# Substitutions in a minibinder against a Cytophagales receiver domain

The target was a response regulator receiver domain-containing protein from Cytophagales. Its site comprised a largely hydrophobic helix face and neighbouring loops, bordered by charged side chains.

Target sequence: MKKKVLYVEDDAINALVMKKLLGTHYDVSHTPDGETCLALLATEPFDMILMDINLGHGQMNGVEILHAIKNNPTTAGITVIAVTSYALPEDEQRFLQEGFSDYLAKPVDRKLLLDTLHQYLG

Starting minibinder, 67 residues: SRERRIYKRMLRIAKRKLKRYKRQLKRLKRRRKRGDGSREWRREFVIVKRKIKERKAQIKFLEKLIQ

Target Ile13, Leu16 and Val17 lay on that helix, while target Asp11, Ser85 to Leu88, Lys106 and Pro107 lay in loops. Below, residues belong to the binder unless marked as the target's. Every structure, gain, loss and tie was estimated by computation rather than measured.

## p.Glu54Gln and p.Leu62Asp

When p.Glu54Gln and p.Leu62Asp were introduced into the starting design, predicted binding declined sharply. In the binder's second helix, Glu54 had hydrogen-bonded to target Asn14 and Ser85 and paired with target Lys106, while Leu62 had covered target Ile13. The candidate could not be placed reliably, so a penalty for putting charge beside that isoleucine remained conjecture.

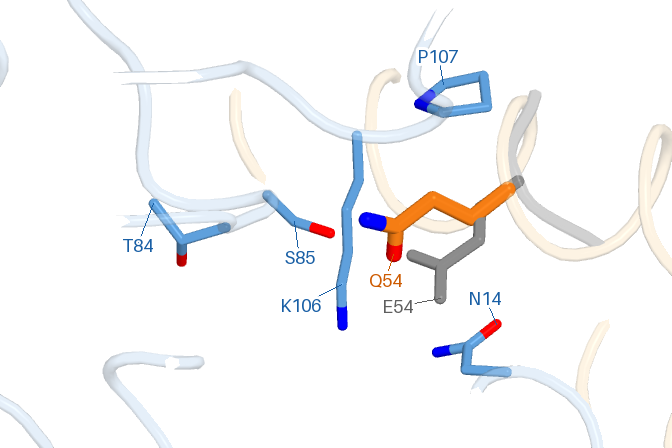
p.Glu54Gln, overlaid on the earlier pose, near target Asn14, Ser85 and Lys106 (old side chain gray, new orange, target blue). The close-ups each come from a single predicted structure, whose polar contacts are dashed; only those that persist from model to model count as bonds in the text.

## p.Arg43Phe and p.Lys53Phe

Together, p.Arg43Phe and p.Lys53Phe made modelled binding weaker. Phe53 preserved the contact with target Pro107, but Phe43 replaced neither the arginine's packing against target Leu88 nor its salt bridge to target Asp91. This exposed, charged edge of the site may have preferred a polar partner.

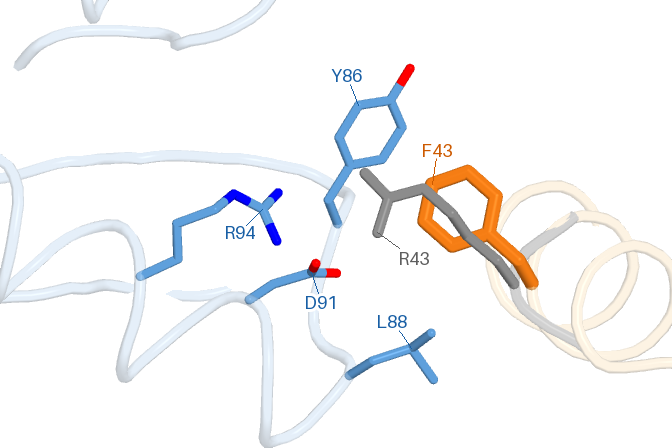
p.Arg43Phe beside target Leu88, Asp91 and Arg94.

## p.Lys51Tyr, p.Glu54Ser and p.Ala57Phe

The predicted outcome of p.Lys51Tyr, p.Glu54Ser and p.Ala57Phe was essentially no change, and the starting design was retained. Tyr51 rested against target Ser85 as lysine had. The short Ser54 gave up the glutamate's polar bonds, while Phe57 reached target Val17 and Pro107, so a loss and a gain may have cancelled.

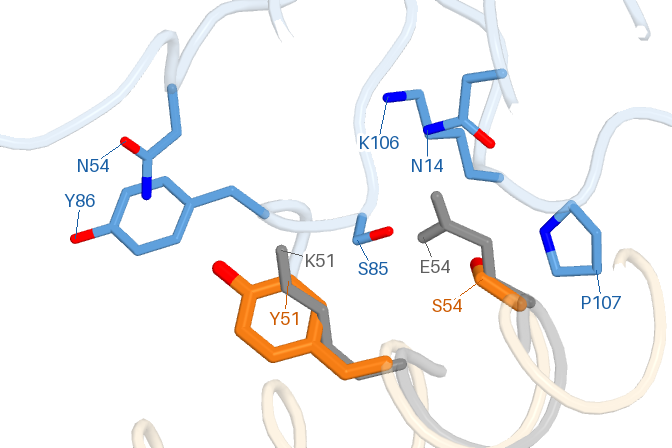
p.Glu54Ser and p.Lys51Tyr near target Asn14, Ser85 and Lys106.

## p.Lys17Arg, p.Arg43Tyr and p.Glu54Tyr

Versus the starting design, the candidate with p.Lys17Arg, p.Arg43Tyr and p.Glu54Tyr was predicted to bind far worse. Arg17, in the first helix, kept a salt bridge to target Asp11, and Tyr43 exchanged the bridge to target Asp91 for a hydrogen bond. Tyr54 lay against target Ser85, Lys106 and Pro107 without the glutamate's polar bonds, suggesting that a bulky ring suited this spot poorly.

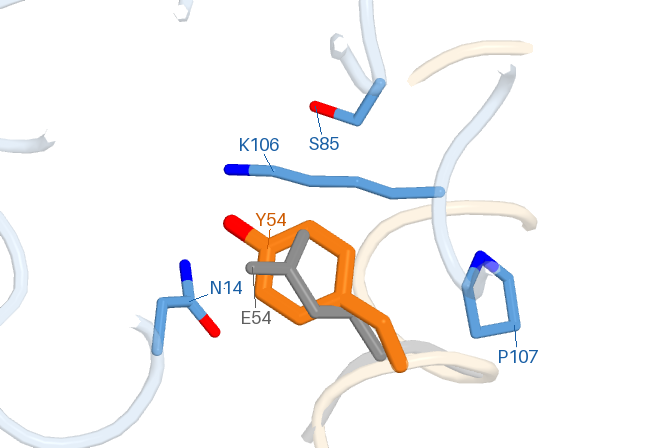
p.Glu54Tyr among target Asn14, Ser85, Lys106 and Pro107.

## p.Lys51His and p.Glu54Phe

In the model, p.Lys51His with p.Glu54Phe strongly disfavored complex formation. Both original residues had touched target Ser85, and phenylalanine could not supply the hydrogen bonds or charge of Glu54. A ring at position 54 was again suspect, although no dependable arrangement of the complex emerged to support that reading.

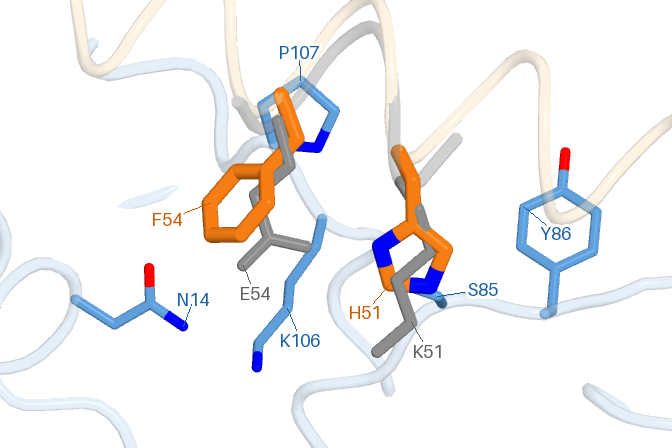
p.Glu54Phe and p.Lys51His with target Ser85, Tyr86 and Lys106.

## p.Arg43Gln and p.Val46Ser

The mutant carrying p.Arg43Gln and p.Val46Ser was expected to bind more avidly than the starting design, and both substitutions were carried forward. Each position still touched target Leu88. Gln43 also met target Tyr86 and hydrogen-bonded to target Asp91, perhaps preserving a useful polar link while removing the arginine's repulsion from target Arg94. Nearby, Arg50 moved its hydrogen bond from the backbone of target Ala87 to that of target Lys106. Neither substitution was tested alone.

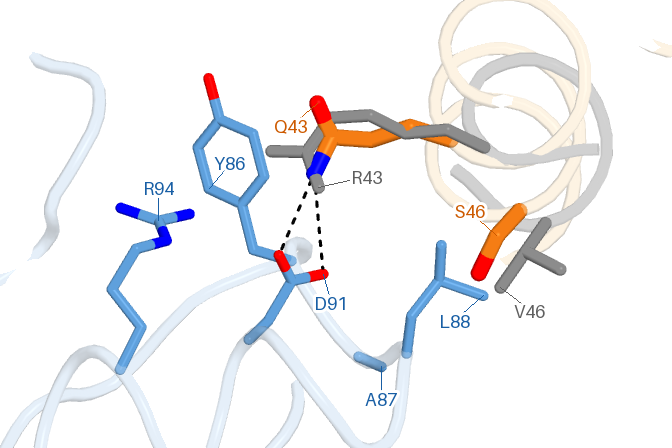
p.Arg43Gln and p.Val46Ser near target Tyr86, Leu88, Asp91 and Arg94.

## p.Arg39His and p.Arg50Tyr

When p.Arg39His and p.Arg50Tyr entered the best design so far, computed binding fell steeply. His39 touched target Glu90 without the former salt bridge. Tyr50 lay against target Ser85 and Pro107 but lost the arginine's contact with target Ala87 and its backbone hydrogen bond. Ring packing apparently did not repay these losses.

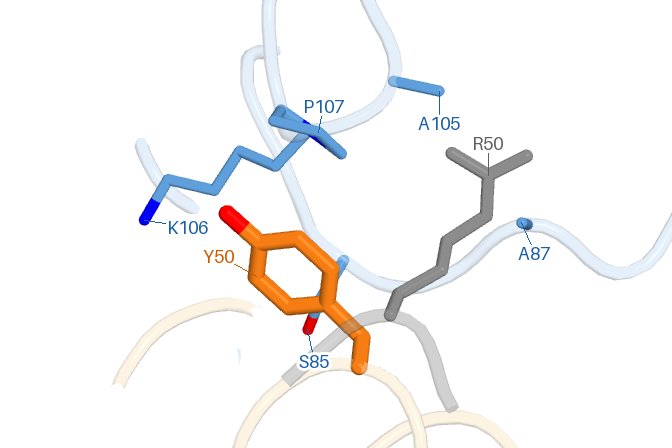
p.Arg50Tyr beside target Ser85, Ala87, Lys106 and Pro107.

## p.Ile47Phe, p.Ala57Phe and p.Gln58Asn

Combining p.Ile47Phe, p.Ala57Phe and p.Gln58Asn made predicted binding stronger, and all three were kept. Phe47 maintained contact with target Ser85 and Tyr86, and Asn58 still touched target Ile13 and hydrogen-bonded to target Asn14. Phe57 reached target Val17, which alanine had not. Burying more hydrophobic surface plausibly helped, even though Glu54 lost its salt bridge, but the credit belonged to the set.

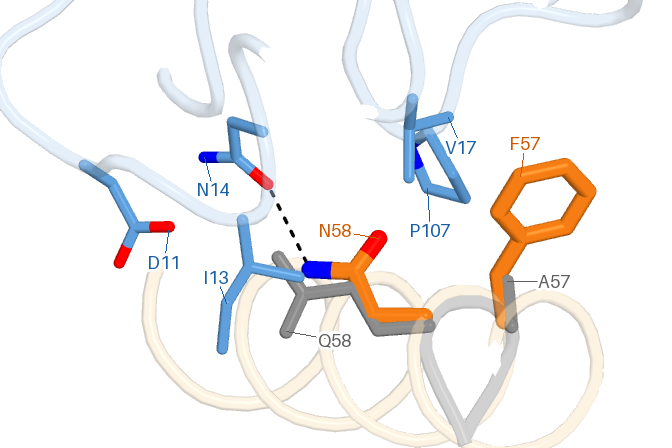
p.Gln58Asn and p.Ala57Phe near target Ile13, Asn14 and Val17.

## p.Met10Ser and p.Arg50Asp

For target engagement, the computed outcome of p.Met10Ser and p.Arg50Asp was a large loss. Met10 had covered target Ala12, Ile13 and Leu16, a patch that serine only grazed. Asp50 hydrogen-bonded to target Asn54 instead of the backbone of target Lys106. The binder shifted, and Phe47 left target Ser85 and Tyr86, suggesting that the shorter side chains could not hold the earlier arrangement.

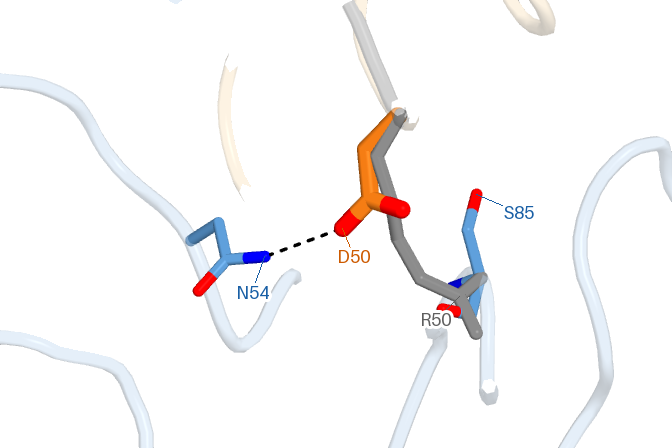
p.Arg50Asp near target Asn54 and Ser85, with the old binder overlaid on the new pose.

## p.Glu40Arg, p.Gln43Arg and p.Arg50Asn

Versus the best design so far, p.Glu40Arg, p.Gln43Arg and p.Arg50Asn gave about equal predicted binding and were not adopted. Position 40 made no lasting contact in either form, while Arg43 regained its salt bridge to target Asp91. Asn50 bonded to the backbone of target Ser85 in place of target Lys106, so a neutral amide may have partly stood in for arginine.

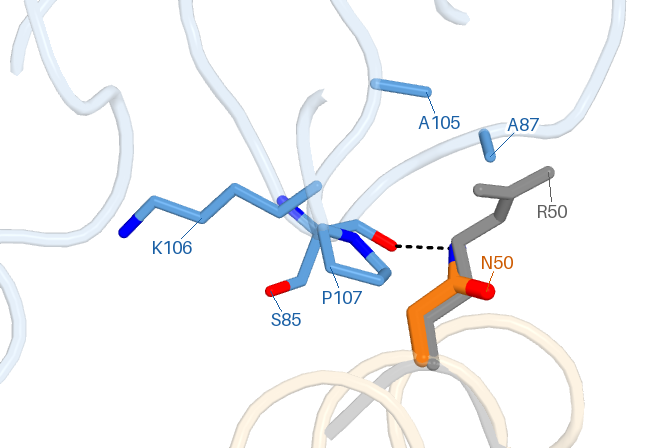
p.Arg50Asn beside target Ser85, Ala87 and Lys106.

## p.Ile13Asn, p.Phe57Tyr and p.Leu62Ala

The combination of p.Ile13Asn, p.Phe57Tyr and p.Leu62Ala was predicted to disfavor complex formation. The binder's Ile13 had touched the target's Ile13, and asparagine lost that contact, although the smaller Ala62 kept its own. Tyr57 only brushed target Val17 and Leu21. Each substitution reduced hydrophobic character opposite the target helix, a plausible shared cause.

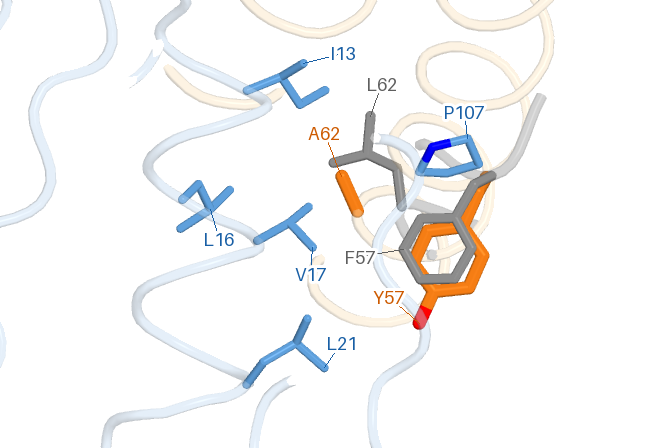
p.Leu62Ala and p.Phe57Tyr near target Ile13, Val17 and Leu21.

## p.Arg42Met, p.Ser46Arg and p.Arg50Glu

The p.Arg42Met, p.Ser46Arg and p.Arg50Glu mutant was expected to bind far less avidly than the best design so far. Met42 forfeited a salt bridge to target Glu90, and Arg46 scarcely met target Leu88. Glu50 hydrogen-bonded to target Ser85 but lost the link to the backbone of target Lys106, possibly because a carboxylate cannot donate hydrogen bonds as arginine does.

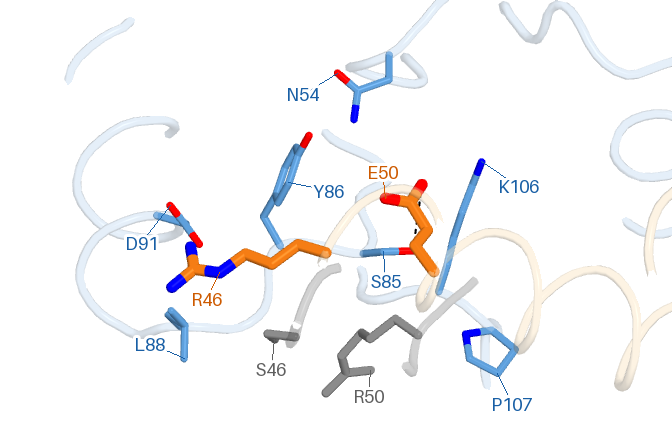
p.Arg50Glu and p.Ser46Arg with target Ser85, Leu88 and Lys106.

## p.Met10Arg, p.Arg50Lys and p.Leu65Ile

When p.Met10Arg, p.Arg50Lys and p.Leu65Ile were introduced, modelled binding declined greatly. Arg10 kept only target Ile13 from the methionine's patch, and Ile65 lost the leucine's contact with target Lys20. Lys50 retained positive charge and packing against target Ser85 and Ala87, but not the backbone hydrogen bond. Any of these losses could have contributed.

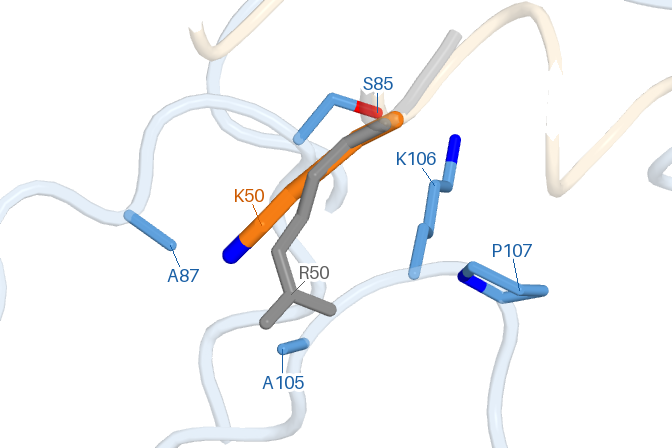
p.Arg50Lys beside target Ser85, Ala87 and Lys106.

## p.Lys51Glu and p.Glu54Gln

Pairing p.Lys51Glu with p.Glu54Gln made computed binding stronger, and both were carried forward. Lys51 had sat near the like-charged target Lys106, whereas Glu51 packed against target Ser85 and hydrogen-bonded to it. Gln54 gave up bonds to target Asn14 and Ser85 and settled against target Pro107. In effect the acidic group moved one helical turn, probably relieving repulsion while keeping a partner for the serine. The earlier large loss involving p.Glu54Gln may therefore have reflected p.Leu62Asp or the different surrounding sequence.

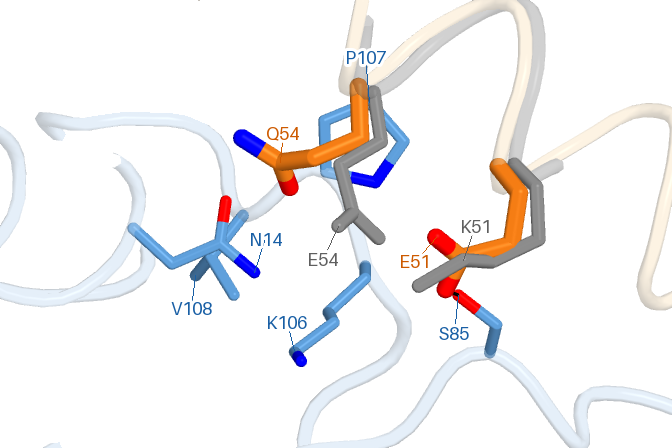
p.Glu54Gln and p.Lys51Glu near target Ser85, Lys106 and Pro107.

## p.Ala14Leu, p.Ser46Leu and p.Asn58Ile

The predicted result of p.Ala14Leu, p.Ser46Leu and p.Asn58Ile was a large loss of engagement. Leu14 gained fuller contact with target Ile13, and Leu46 stayed against target Leu88. Ile58, however, turned from target Ile13 to target Val17 and could not hydrogen-bond to target Asn14. The added hydrophobic bulk may have left that amide without a partner.

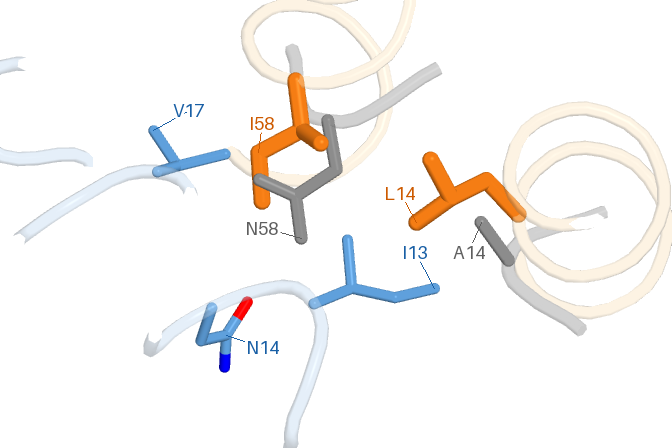
p.Asn58Ile and p.Ala14Leu with target Ile13, Asn14 and Val17.

## p.Lys17Gln, p.Phe47Glu and p.Phe61Asn

Compared with the best design so far, the candidate with p.Lys17Gln, p.Phe47Glu and p.Phe61Asn was modelled to bind about equally well and was not kept. Gln17 replaced the salt bridge to target Asp11 with a hydrogen bond. Glu47 still touched target Ser85 and Tyr86, and Asn61 retained target Val17 while losing target Lys20. Neither ring seemed essential, though a new bridge from Arg39 to target Asp91 may have compensated.

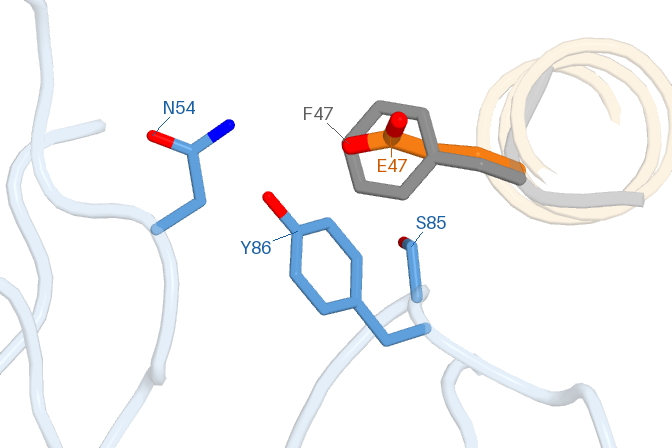
p.Phe47Glu beside target Asn54, Ser85 and Tyr86.

## p.Arg42Met and p.Arg50Tyr

By prediction, p.Arg42Met with p.Arg50Tyr disfavored complex formation. Met42 lost the salt bridge to target Glu90 and most of the contact with target Leu88. Tyr50 kept the packing against target Ser85 and Ala87 without bonding to the backbone of target Lys106, again suggesting that packing alone was insufficient along these loops.

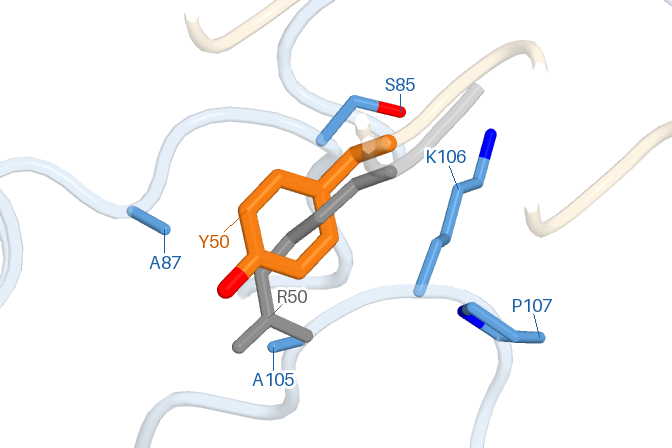
p.Arg50Tyr near target Ser85, Ala87 and Lys106.

## p.Lys17Arg and p.Asn58Asp

The p.Lys17Arg and p.Asn58Asp mutant was expected to bind less avidly than the best design so far. Arg17 preserved the salt bridge to target Asp11. Asp58 stayed against target Ile13 but lost the hydrogen bond to target Asn14, and Leu62 left target Ile13. Because aspartate and asparagine are similar in size, the amide's chemistry probably mattered, although that substitution was not isolated.

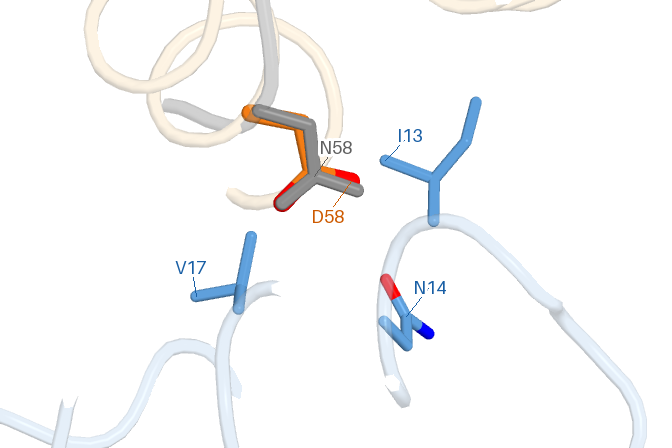
p.Asn58Asp beside target Ile13, Asn14 and Val17.

## p.Tyr7Glu, p.Met10Leu and p.Arg55Lys

When p.Tyr7Glu, p.Met10Leu and p.Arg55Lys were introduced, predicted binding declined. Lys55 conserved the salt bridge to target Asp11. Tyr7 and Met10 had both covered target Leu16, but Glu7 made no lasting contact and Leu10 reached only target Ile13. Uncovering the target's leucine was a plausible cost.

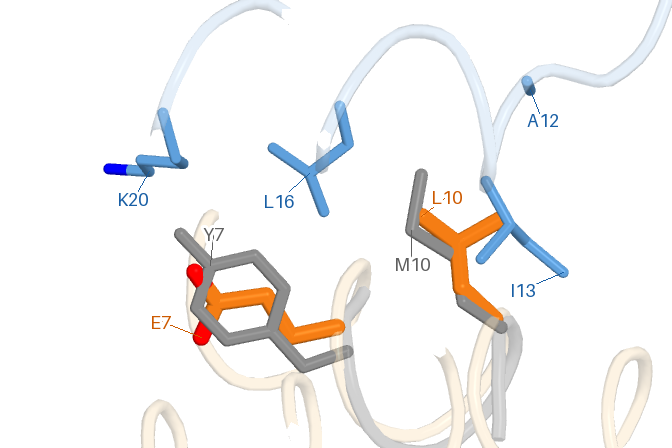
p.Met10Leu and p.Tyr7Glu near target Ile13, Leu16 and Lys20.

## The resulting design and the target's preferences

The best design overall carried p.Arg43Gln, p.Val46Ser, p.Ile47Phe, p.Lys51Glu, p.Glu54Gln, p.Ala57Phe and p.Gln58Asn, all in the second helix. It was predicted to bind far better than the starting design, with a confidently modelled interface.

Final sequence: SRERRIYKRMLRIAKRKLKRYKRQLKRLKRRRKRGDGSREWRQEFSFVKREIKQRKFNIKFLEKLIQ

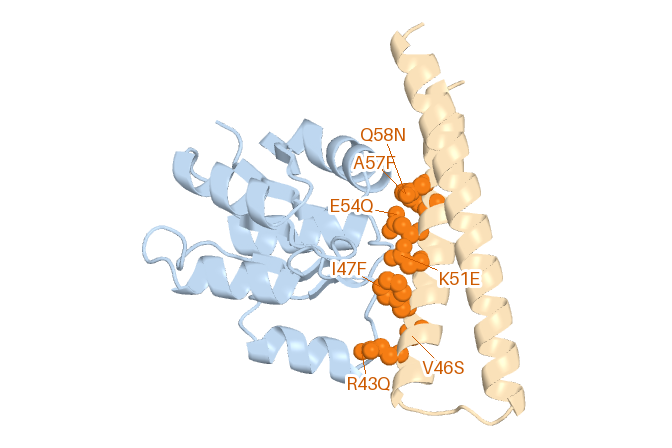
The final complex, with the target pale blue, the binder pale orange and the substituted side chains as orange spheres.

Since substitutions always came in groups, preferences at single positions remained inferences. Along the target helix, the predictions favored hydrophobic cover: Tyr7 and Met10 over target Leu16, binder Met10, Ile13 and Leu62 around target Ile13, and Phe57 against target Val17. Within that cover, they favored an amide at position 58 to hydrogen-bond with target Asn14.

Along the loops, they favored a side chain at position 50 that bonded to the target backbone, namely arginine or, in one combination, asparagine. They also favored Glu51 paired with Gln54 near target Ser85 and Lys106, and neutral Gln43 paired with small Ser46 at target Leu88. Lys17 and Arg55 complemented target Asp11, as Arg42 did target Glu90, while positions 47 and 61 appeared tolerant.

The predictions disfavored combinations that put an aromatic ring at position 54, an acid, lysine or tyrosine at 50, isoleucine or aspartate at 58, or polar side chains at positions 7, 10, 13 and 62.